# Side-chain requirements of a nanobody modelled against a DUF4142 domain-containing protein

The target, a DUF4142 domain-containing protein, had the sequence: MFRTTKLFASVALIAIALGARADDKPAADQPFDDATFVKKAAIGGMYEVQVGKAVAPQAKNDDVKKFAEKMVKDHTTANEELKAAALSAGIPVPTKLDDKHQQKFESFKSYKGTNLDQDYVKDMVKDHEEDVALFTRASKEAKDAAIKNFATKTLPTLQKHLEMVKKLDK

The starting binder, a 117-residue nanobody, had the sequence: DVQLVESGGGVVQPGGSLRLSCVASGYTFSIQAYGWYRQAPGKEREKVAHIIDDGRTFYADSAKGRFTISRDESKNTVYLQMNSLRPEDTAAYYCRALSSDYFGSYWGQGTLVTVSS

The two are predicted to dock like this:
């Protein structure tokens, strides 16, 4: 007969103040930081290369295939330029995708949906809208000159990519 | 953890030369870059030079043409050759290592360089 009843009272304070979800400001109003730019740009660029390599051989539409191949080429070049700019600025560069981008890559690598071309194109529109916003801000606000120059030089290429992939979005 | 030990500092006349060494040890991950930084009394620490893992080098304007960063991988050692030294080069010089596996950097303890007539 061994009843040890320990009452742990306590309670979770489960009631969370859902702080006001006031999204009254765009992400562009957040403080800029060179290291955060490097992290986001490196992860995004690696993702675009890896997904482009996975999608290009699977794409049904020839223009989608050519776009994926261009993502591999152009973002491979941009990734090397980012590495040089970041490391010269004393900022380390991620070498692996984060969980979000890794999961998205795996979904394209082992694609099980109904329309790969459409899913890839829609992902790339959203991805490049984020890239254009990120690089536009870095071209104006980066503190390190090498980072700012890299963003300024690369932004036109990203804008061209966005224009191209929007034409594919149907 | 990465450990960095600097040596080769000292007192030198204007126009003289010094070679700083930084021995790296104790790491189990890739180092993306090494750098030399300096801090003069009453001033903020500033970049002097970087060498990245593909061998490219980068210099602050104050160092270009006078200082050379190099690496000997067989000795895990990074060098800063400093020529044509000036009184304004007087500072504590710090070695730094950058790694993707730790979002940050590792610093040595510093070595003092004094350039005085």
């Amino acid at each position: 007969m061994f009843r040890t009843t320990k009452l742990f009272a306590s309670v979770a304070l489960i009631a969370i103040a859902l702080g006001a979800r006031a999204d009254d400001k765009p992400a562009a109003d957040q403080p800029f930081d060179d290291a955060t730019f490097v992290k986001k740009a490196a992860i995004g660029g690696m993702y675009e290369v890896q997904v482009g390599k996975a999608v290009a051989p699977q794409a049904k539409n020839d223009d989608v295939k050519k776009f994926a191949e261009k993502m591999v080429k152009d973002h491979t070049t941009a990734n090397e330029e980012l590495k040089a700019a970041a490391l010269s600025a004393g900022i380390p560069v991620p070498t692996k995708l984060d969980d979000k981008h890794q999961q998205k890559f795996e979904s394209f690598k082992s694609y099980k949906g109904t329309n790969l071309d459409q899913d890839y194109v829609k992902d790339m529109v959203k991805d490049h809208e984020e890239d254009v916003a990120l690089f536009t801000r870095a071209s104006k606000e980066a503190k390190d000159a090498a980072i700012k120059n890299f963003a300024t030089k690369t932004l036109p290429t990203l804008q061209k990519h966005l224009e191209m992939v929007k034409k594919l979005d149907k | 953890d990465v450990q960095l030990v600097e040596s080769g500092g000292g007192v030198v006349q204007p126009g003289g030369s010094l070679r700083l060494s930084c021995v790296a040890s104790g790491y189990t991950f890739s180092i993306q870059a090494y750098g030399w930084y300096r801090q003069a009394p009453g001033k903020e620490r500033e970049k002097v030079a970087h060498i990245i893992d593909d061998g490219r080098t980068f210099y602050a304007d104050s160092a270009k043409g006078r200082f050379t960063i190099s690496r000997d991988e067989s000795k895990n050692t990074v060098y800063l050759q400093m020529n044509s030294l000036r009184p304004e080069d007087t500072a504590a010089y710090y070695c730094r290592a950058l790694s993707s596996d730790y979002f940050g950097s590792y610093w040595g303890q510093g070595t003092l360089v004094t350039v005085s007539s």

The site on the target comprised a helical stretch from Lys83 to Ala89, the following loop from Gly90 to Lys96, and nearby Lys39. Initially, binder Gln32, Ala33 and Ile52 gathered around target Leu87, binder His50 and Phe58 met target Ser88, and binder Arg96 and Leu98 reached target Gly90. Binder Asp53 and Lys47 formed salt bridges with target Lys83 and Asp144, respectively.

All structures and outcomes were computed, and none was measured in an assay. Residues are numbered sequentially along each chain rather than by an antibody scheme. Each trial mutated the working design, meaning the best binder so far.

## Trial 1

In terms of predicted binding, Ser30Gly, Ala33Gly and Tyr102Pro together improved on the starting design. Removing the methyl group at CDR1 position 33 ended its contact with target Leu87, while positions 30 and 102 had no stable contact before or after. Binder His50 moved its hydrogen bond from the backbone of target Ser88 to that of Leu87, and binder Arg96 gained packing against target Gly90. No single mutation could be credited, and all three were carried forward.

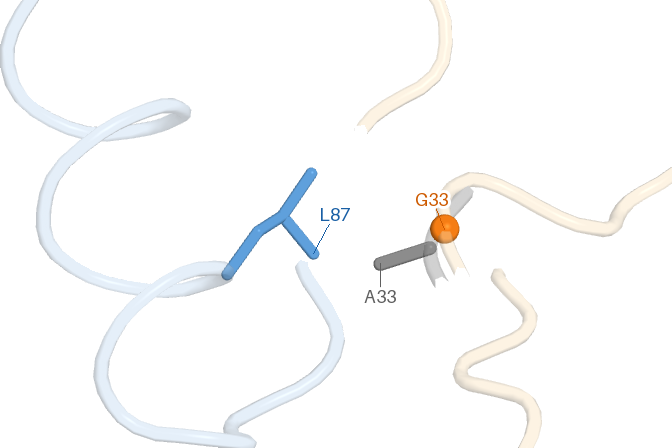
Ala33Gly beside target Leu87, with the old side chain in gray, the new in orange and target residues in blue. Only one of the repeated predictions is pictured each time, with dashes for its possible hydrogen bonds; the text goes by what most predictions agree on, which may be fewer bonds.

## Trial 2

For Ile52Leu, the computed verdict was an impaired binder. In CDR2, isoleucine had rested against target Ala84 and Leu87, whereas leucine reached only Leu87. Although binder His50 regained its bond to the target Ser88 backbone, isoleucine's branching apparently fitted this helical surface better, and it was retained.

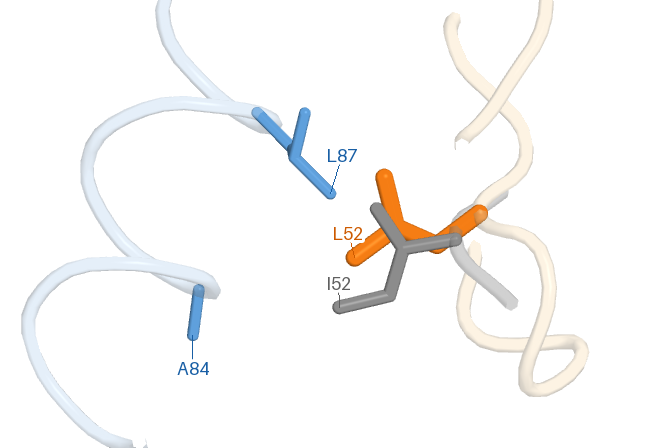
Ile52Leu with target Ala84 and Leu87.

## Trial 3

Put simply, His50Leu with Arg96Val was predicted to make the binder stick more tightly. Position 50 exchanged a hydrogen bond to the target Leu87 backbone for packing against Ser88 and Gly90. Binder Val96 lost arginine's hydrogen bond and packing at target Gly90, the binder shifted, and its Ile52 left target Ala84. A nonpolar fit may have outweighed polar groups that are costly to bury, although the mutations were not separated. Both entered the working design.

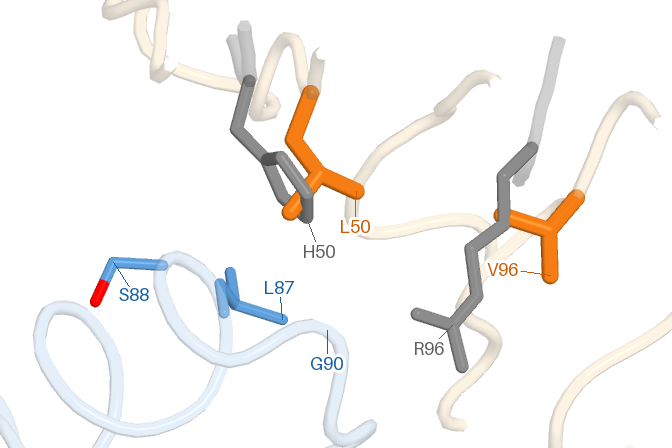
His50Leu and Arg96Val with target Leu87, Ser88 and Gly90.

## Trial 4

Phe58Leu with Ser100Lys was a large step backward in predicted binding. Binder Phe58 had lain against target Ser88, and binder Ser100 against target Thr95. The variant could not be placed reliably on the target, so no new contacts could explain the loss, and it was discarded.

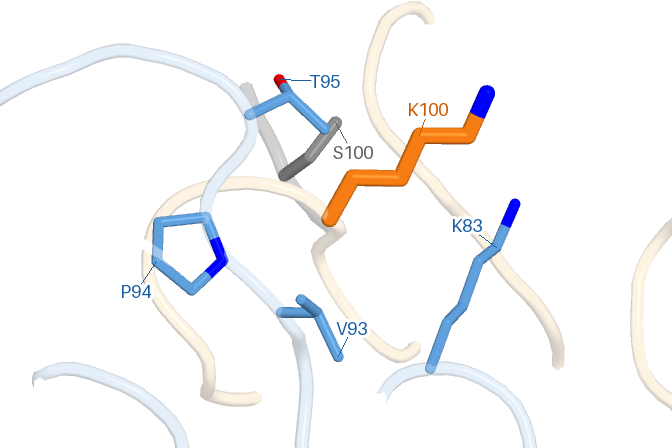
Ser100Lys, overlaid on the earlier design's pose, with target Lys83, Val93, Pro94 and Thr95.

## Trial 5

The variant carrying Leu50Asn, Leu98Phe and Gly104Met was computed to be a severely impaired binder. Its Asn50 replaced leucine's packing with hydrogen bonds to the backbone of target Leu87 and Ser88. Its Phe98 kept target Leu87 and Gly90 but lost Pro92, which position 104 still only grazed. The new bonds seemingly could not repay the lost nonpolar contact, and the working design stood.

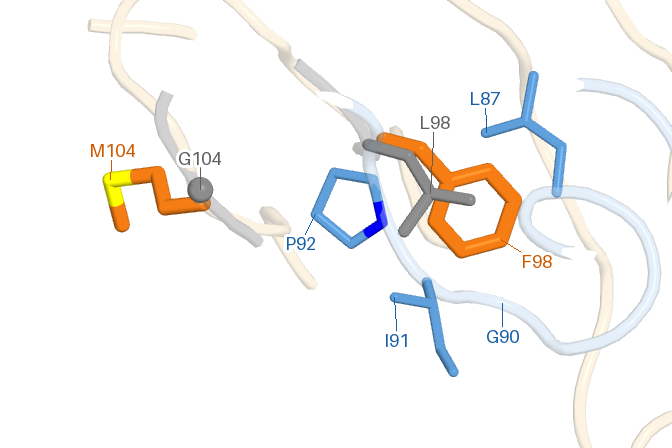
Leu98Phe and Gly104Met with target Leu87, Gly90, Ile91 and Pro92.

## Trial 6

Together, Phe58Leu, Ser100Val and Phe103Glu were predicted to make the binder hold much less tightly. Binder Leu58 still met target Ser88, but Glu103 abandoned the target's Pro92, Val93 and Pro94, onto which binder Val100 moved from target Thr95. In the altered pose, binder Gln32 gained target Pro92, while binder Leu50, Asp53 and Leu98 lost target Gly90, Lys83 and Leu87, respectively. A carboxylate probably suited the nonpolar loop poorly, though its effect was not isolated. None of the mutations was kept.

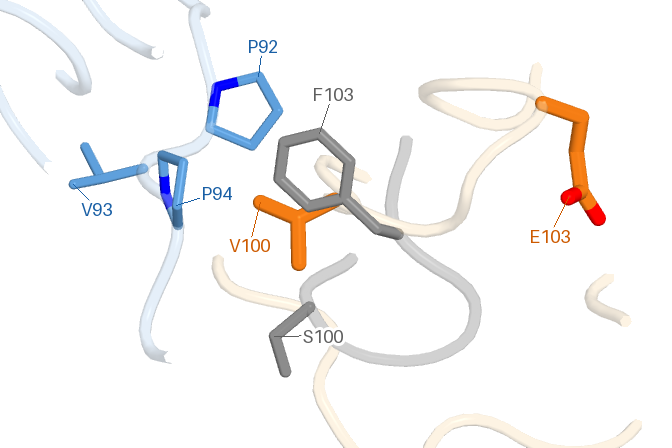
Phe103Glu and Ser100Val with target Pro92, Val93 and Pro94, the old binder overlaid on the new pose.

## Trial 7

In modelled binding, Leu98Glu, Ser100Gly and Ser105Ile fell far behind the working design and were set aside. Binder Leu98 had covered target Leu87, Gly90 and Pro92, binder Ser100 had met target Thr95, and binder Ser105 had skimmed the loop. A charge at position 98 was a plausible liability, but no dependable pose emerged to support that inference.

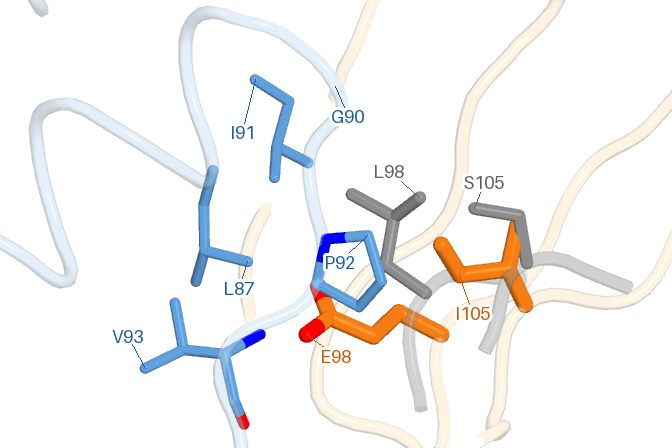
Leu98Glu and Ser105Ile, overlaid on the earlier design's pose, with target Leu87 and Gly90 to Val93.

## Trial 8

For Ser100Gly alone, the predicted verdict was an improved binder. Where serine had simply leaned on target Thr95, glycine hydrogen-bonded to it through the main chain, including a backbone-to-backbone bond. As the pose adjusted, binder Asp101 gained packing and a salt bridge with target Lys96, and binder Phe103 reached target Lys39. Glycine's small size and conformational freedom probably let CDR3 settle along the target loop. The mutation joined the working design.

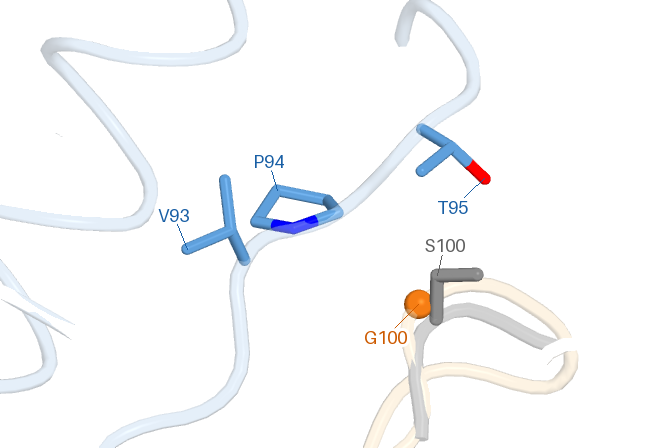
Ser100Gly with target Val93, Pro94 and Thr95.

## Trial 9

Asp53Gln with Gly100Phe was expected to loosen binding greatly. Neutral Gln53 lost the salt bridge to target Lys83, and Phe100 traded the bonds with target Thr95 for packing against Lys39 and Pro92 to Pro94. The binder moved, separating its Leu50, Leu98 and Asp101 from target Gly90, Pro92 and Lys96, respectively. The added ring apparently could not compensate, and neither mutation was kept.

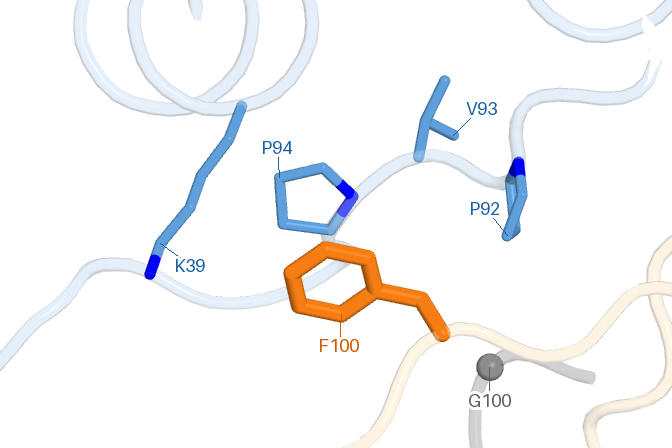
Gly100Phe with target Lys39 and Pro92 to Pro94, the old binder overlaid on the new pose.

## Trial 10

In terms of predicted binding, Leu50Phe, Phe103Ile and Gly104Val were a step backward. Position 50 still met target Gly90, and position 104 still brushed Pro92. Binder Ile103 retained target Pro92 and Pro94 but not Lys39 or Val93, and binder Gly100 lost its bonds to target Thr95 as the pose changed. Isoleucine may have been too short to replace the ring. The working design was unchanged.

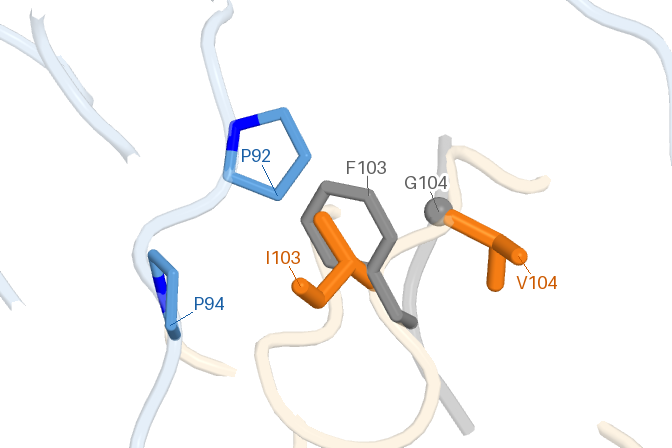
Phe103Ile and Gly104Val with target Pro92 and Pro94, the old binder overlaid on the new pose.

## Trial 11

The Leu50Tyr variant was computed to be a poorer binder. Tyrosine contacted target Gly90 as leucine had, but the binder shifted and its framework Lys47 lost a hydrogen bond to the target Ser88 backbone. The bulkier side chain seemed to disturb the fit without adding contact, so leucine stayed.

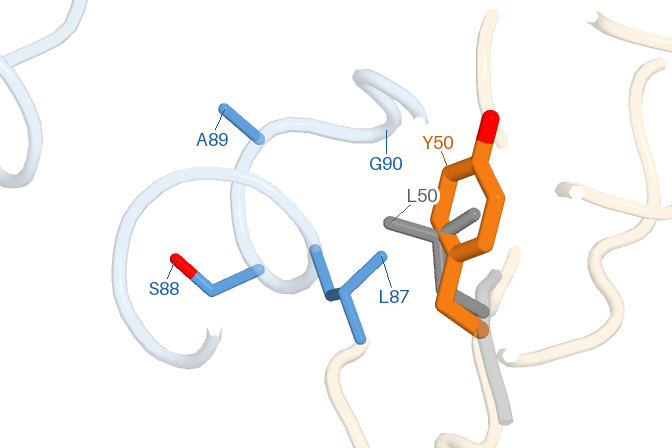
Leu50Tyr with target Leu87, Ser88, Ala89 and Gly90.

## Trial 12

Put simply, Ser99Trp was predicted to make the binder stick less tightly. Tryptophan, like serine, made only glancing contact with target Pro92, while a change of pose cost binder Gly100 part of its hydrogen bonding to target Thr95. Bulk here probably unsettled the neighbouring backbone, and serine was retained.

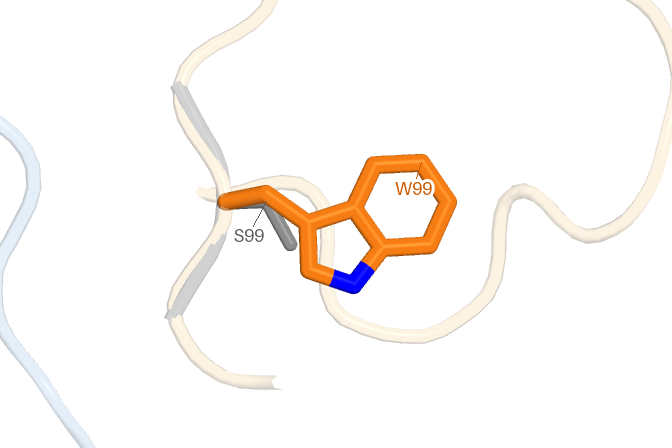
Ser99Trp, with no target residue near enough to be drawn.

## Trial 13

Leu98Phe on its own was a setback in modelled binding and was not adopted. The ring kept target Gly90 and Pro92 but lost Leu87, and the repositioned binder lost the bond between its Lys47 and target Ser88. As in trial 5, phenylalanine did not reproduce leucine's full footprint, suggesting that shape mattered as well as hydrophobicity.

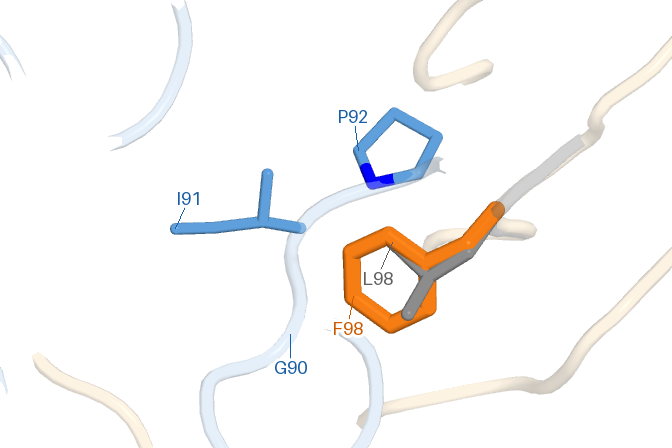
Leu98Phe with target Gly90, Ile91 and Pro92, the old binder overlaid on the new pose.

## Trial 14

For Gly30Ser, Gly100Ser and Phe103Asp, the computed verdict was a greatly impaired binder. Position 30 still had no lasting contact, Ser100 lost the bonds to target Thr95 and merely grazed the loop, and Asp103 disengaged. The binder also shifted, with its Leu50, Leu98 and Asp101 losing the same packing as in trial 9. Removing both the backbone bonds and the aromatic contact probably undermined CDR3, and the variant was dropped.

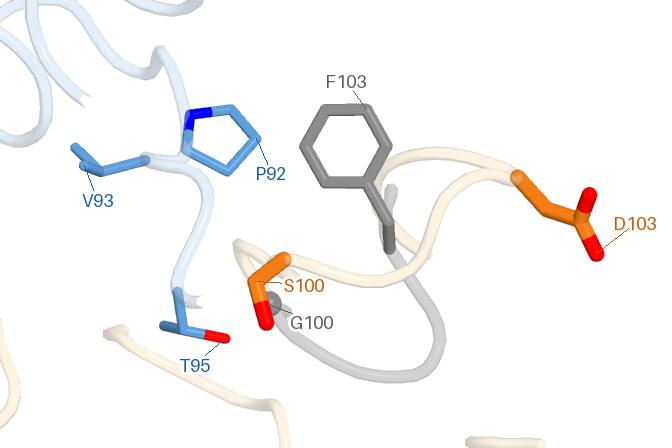
Phe103Asp and Gly100Ser with target Pro92, Val93 and Thr95, the old binder overlaid on the new pose.

## Trial 15

Arg56Leu, Gly100Gln and Gly104Ser were predicted to weaken the binder's hold considerably. Position 56 lost a marginal contact with target Ala84, and Gln100 packed against and hydrogen-bonded to target Thr95 without glycine's backbone pairing. In the new pose, binder Ser104 met target Lys6, and binder Pro102 met target Ala35, Lys39 and Pro94. These additions apparently did not offset the separation of binder Leu50, Asp53 and Asp101 from their packing or charge pairing with target Gly90, Lys83 and Lys96. None of the mutations was carried forward.

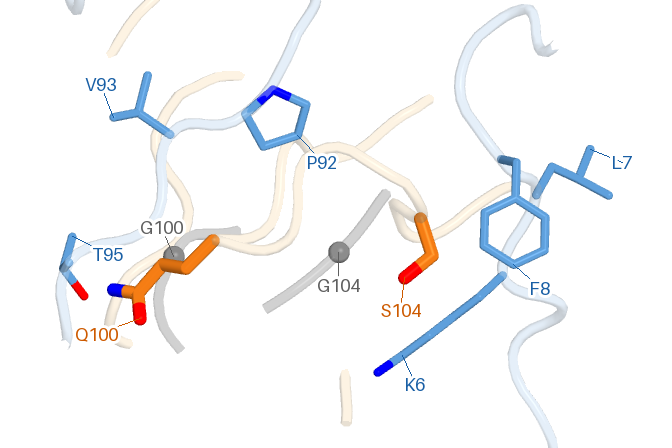
Gly100Gln and Gly104Ser with target Lys6 to Phe8, Pro92, Val93 and Thr95, the old binder overlaid on the new pose.

## Trial 16

In terms of predicted binding, Phe103Asp alone was a step backward. In a shifted pose, aspartate formed a salt bridge with target Lys39 and kept Pro94, but lost Pro92 and Val93. The charge pair appeared to be worth less than broad nonpolar coverage, and phenylalanine remained.

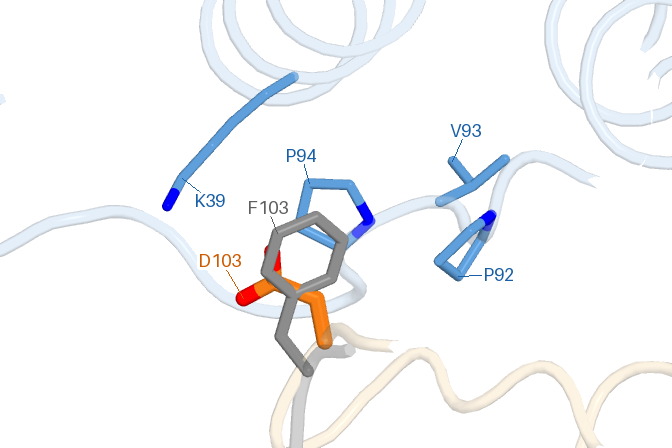
Phe103Asp with target Lys39, Pro92, Val93 and Pro94.

## The final design and what the predictions favored

The best design arose in trial 8 and was predicted to bind far better than the start. It carried Ser30Gly, Ala33Gly, His50Leu, Arg96Val, Ser100Gly and Tyr102Pro.

Its sequence was: DVQLVESGGGVVQPGGSLRLSCVASGYTFGIQGYGWYRQAPGKEREKVALIIDDGRTFYADSAKGRFTISRDESKNTVYLQMNSLRPEDTAAYYCVALSGDPFGSYWGQGTLVTVSS

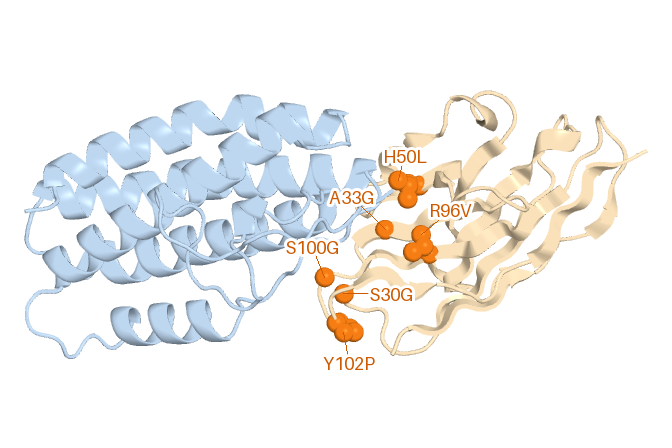
The final complex, with the target in pale blue, the binder in pale orange and side chains differing from the start as orange spheres.

The predictions favored a closely fitted nonpolar centre: branched aliphatic Ile52 against target Leu87, Leu50 against target Gly90, and Leu98 across target Leu87, Gly90 and Pro92. Aromatic Phe103 covered target Lys39 and Pro92 to Pro94. Binder Phe58 lay against target Ser88, although it was never mutated alone.

Around this centre, they favored glycine at position 100 for backbone pairing with target Thr95, with acidic Asp53 and Asp101 opposite target Lys83 and Lys96. Binder Gln32 and Lys47 supplied hydrogen bonds to the backbone of target Val93 and Ser88, respectively.

The changes to avoid were aromatic bulk at binder positions 50, 98 and 99, leucine at 52, a side chain at 100, and an acidic residue at 103. In these models, new contacts seldom repaid the loss of the established fit along the target's helix and loop.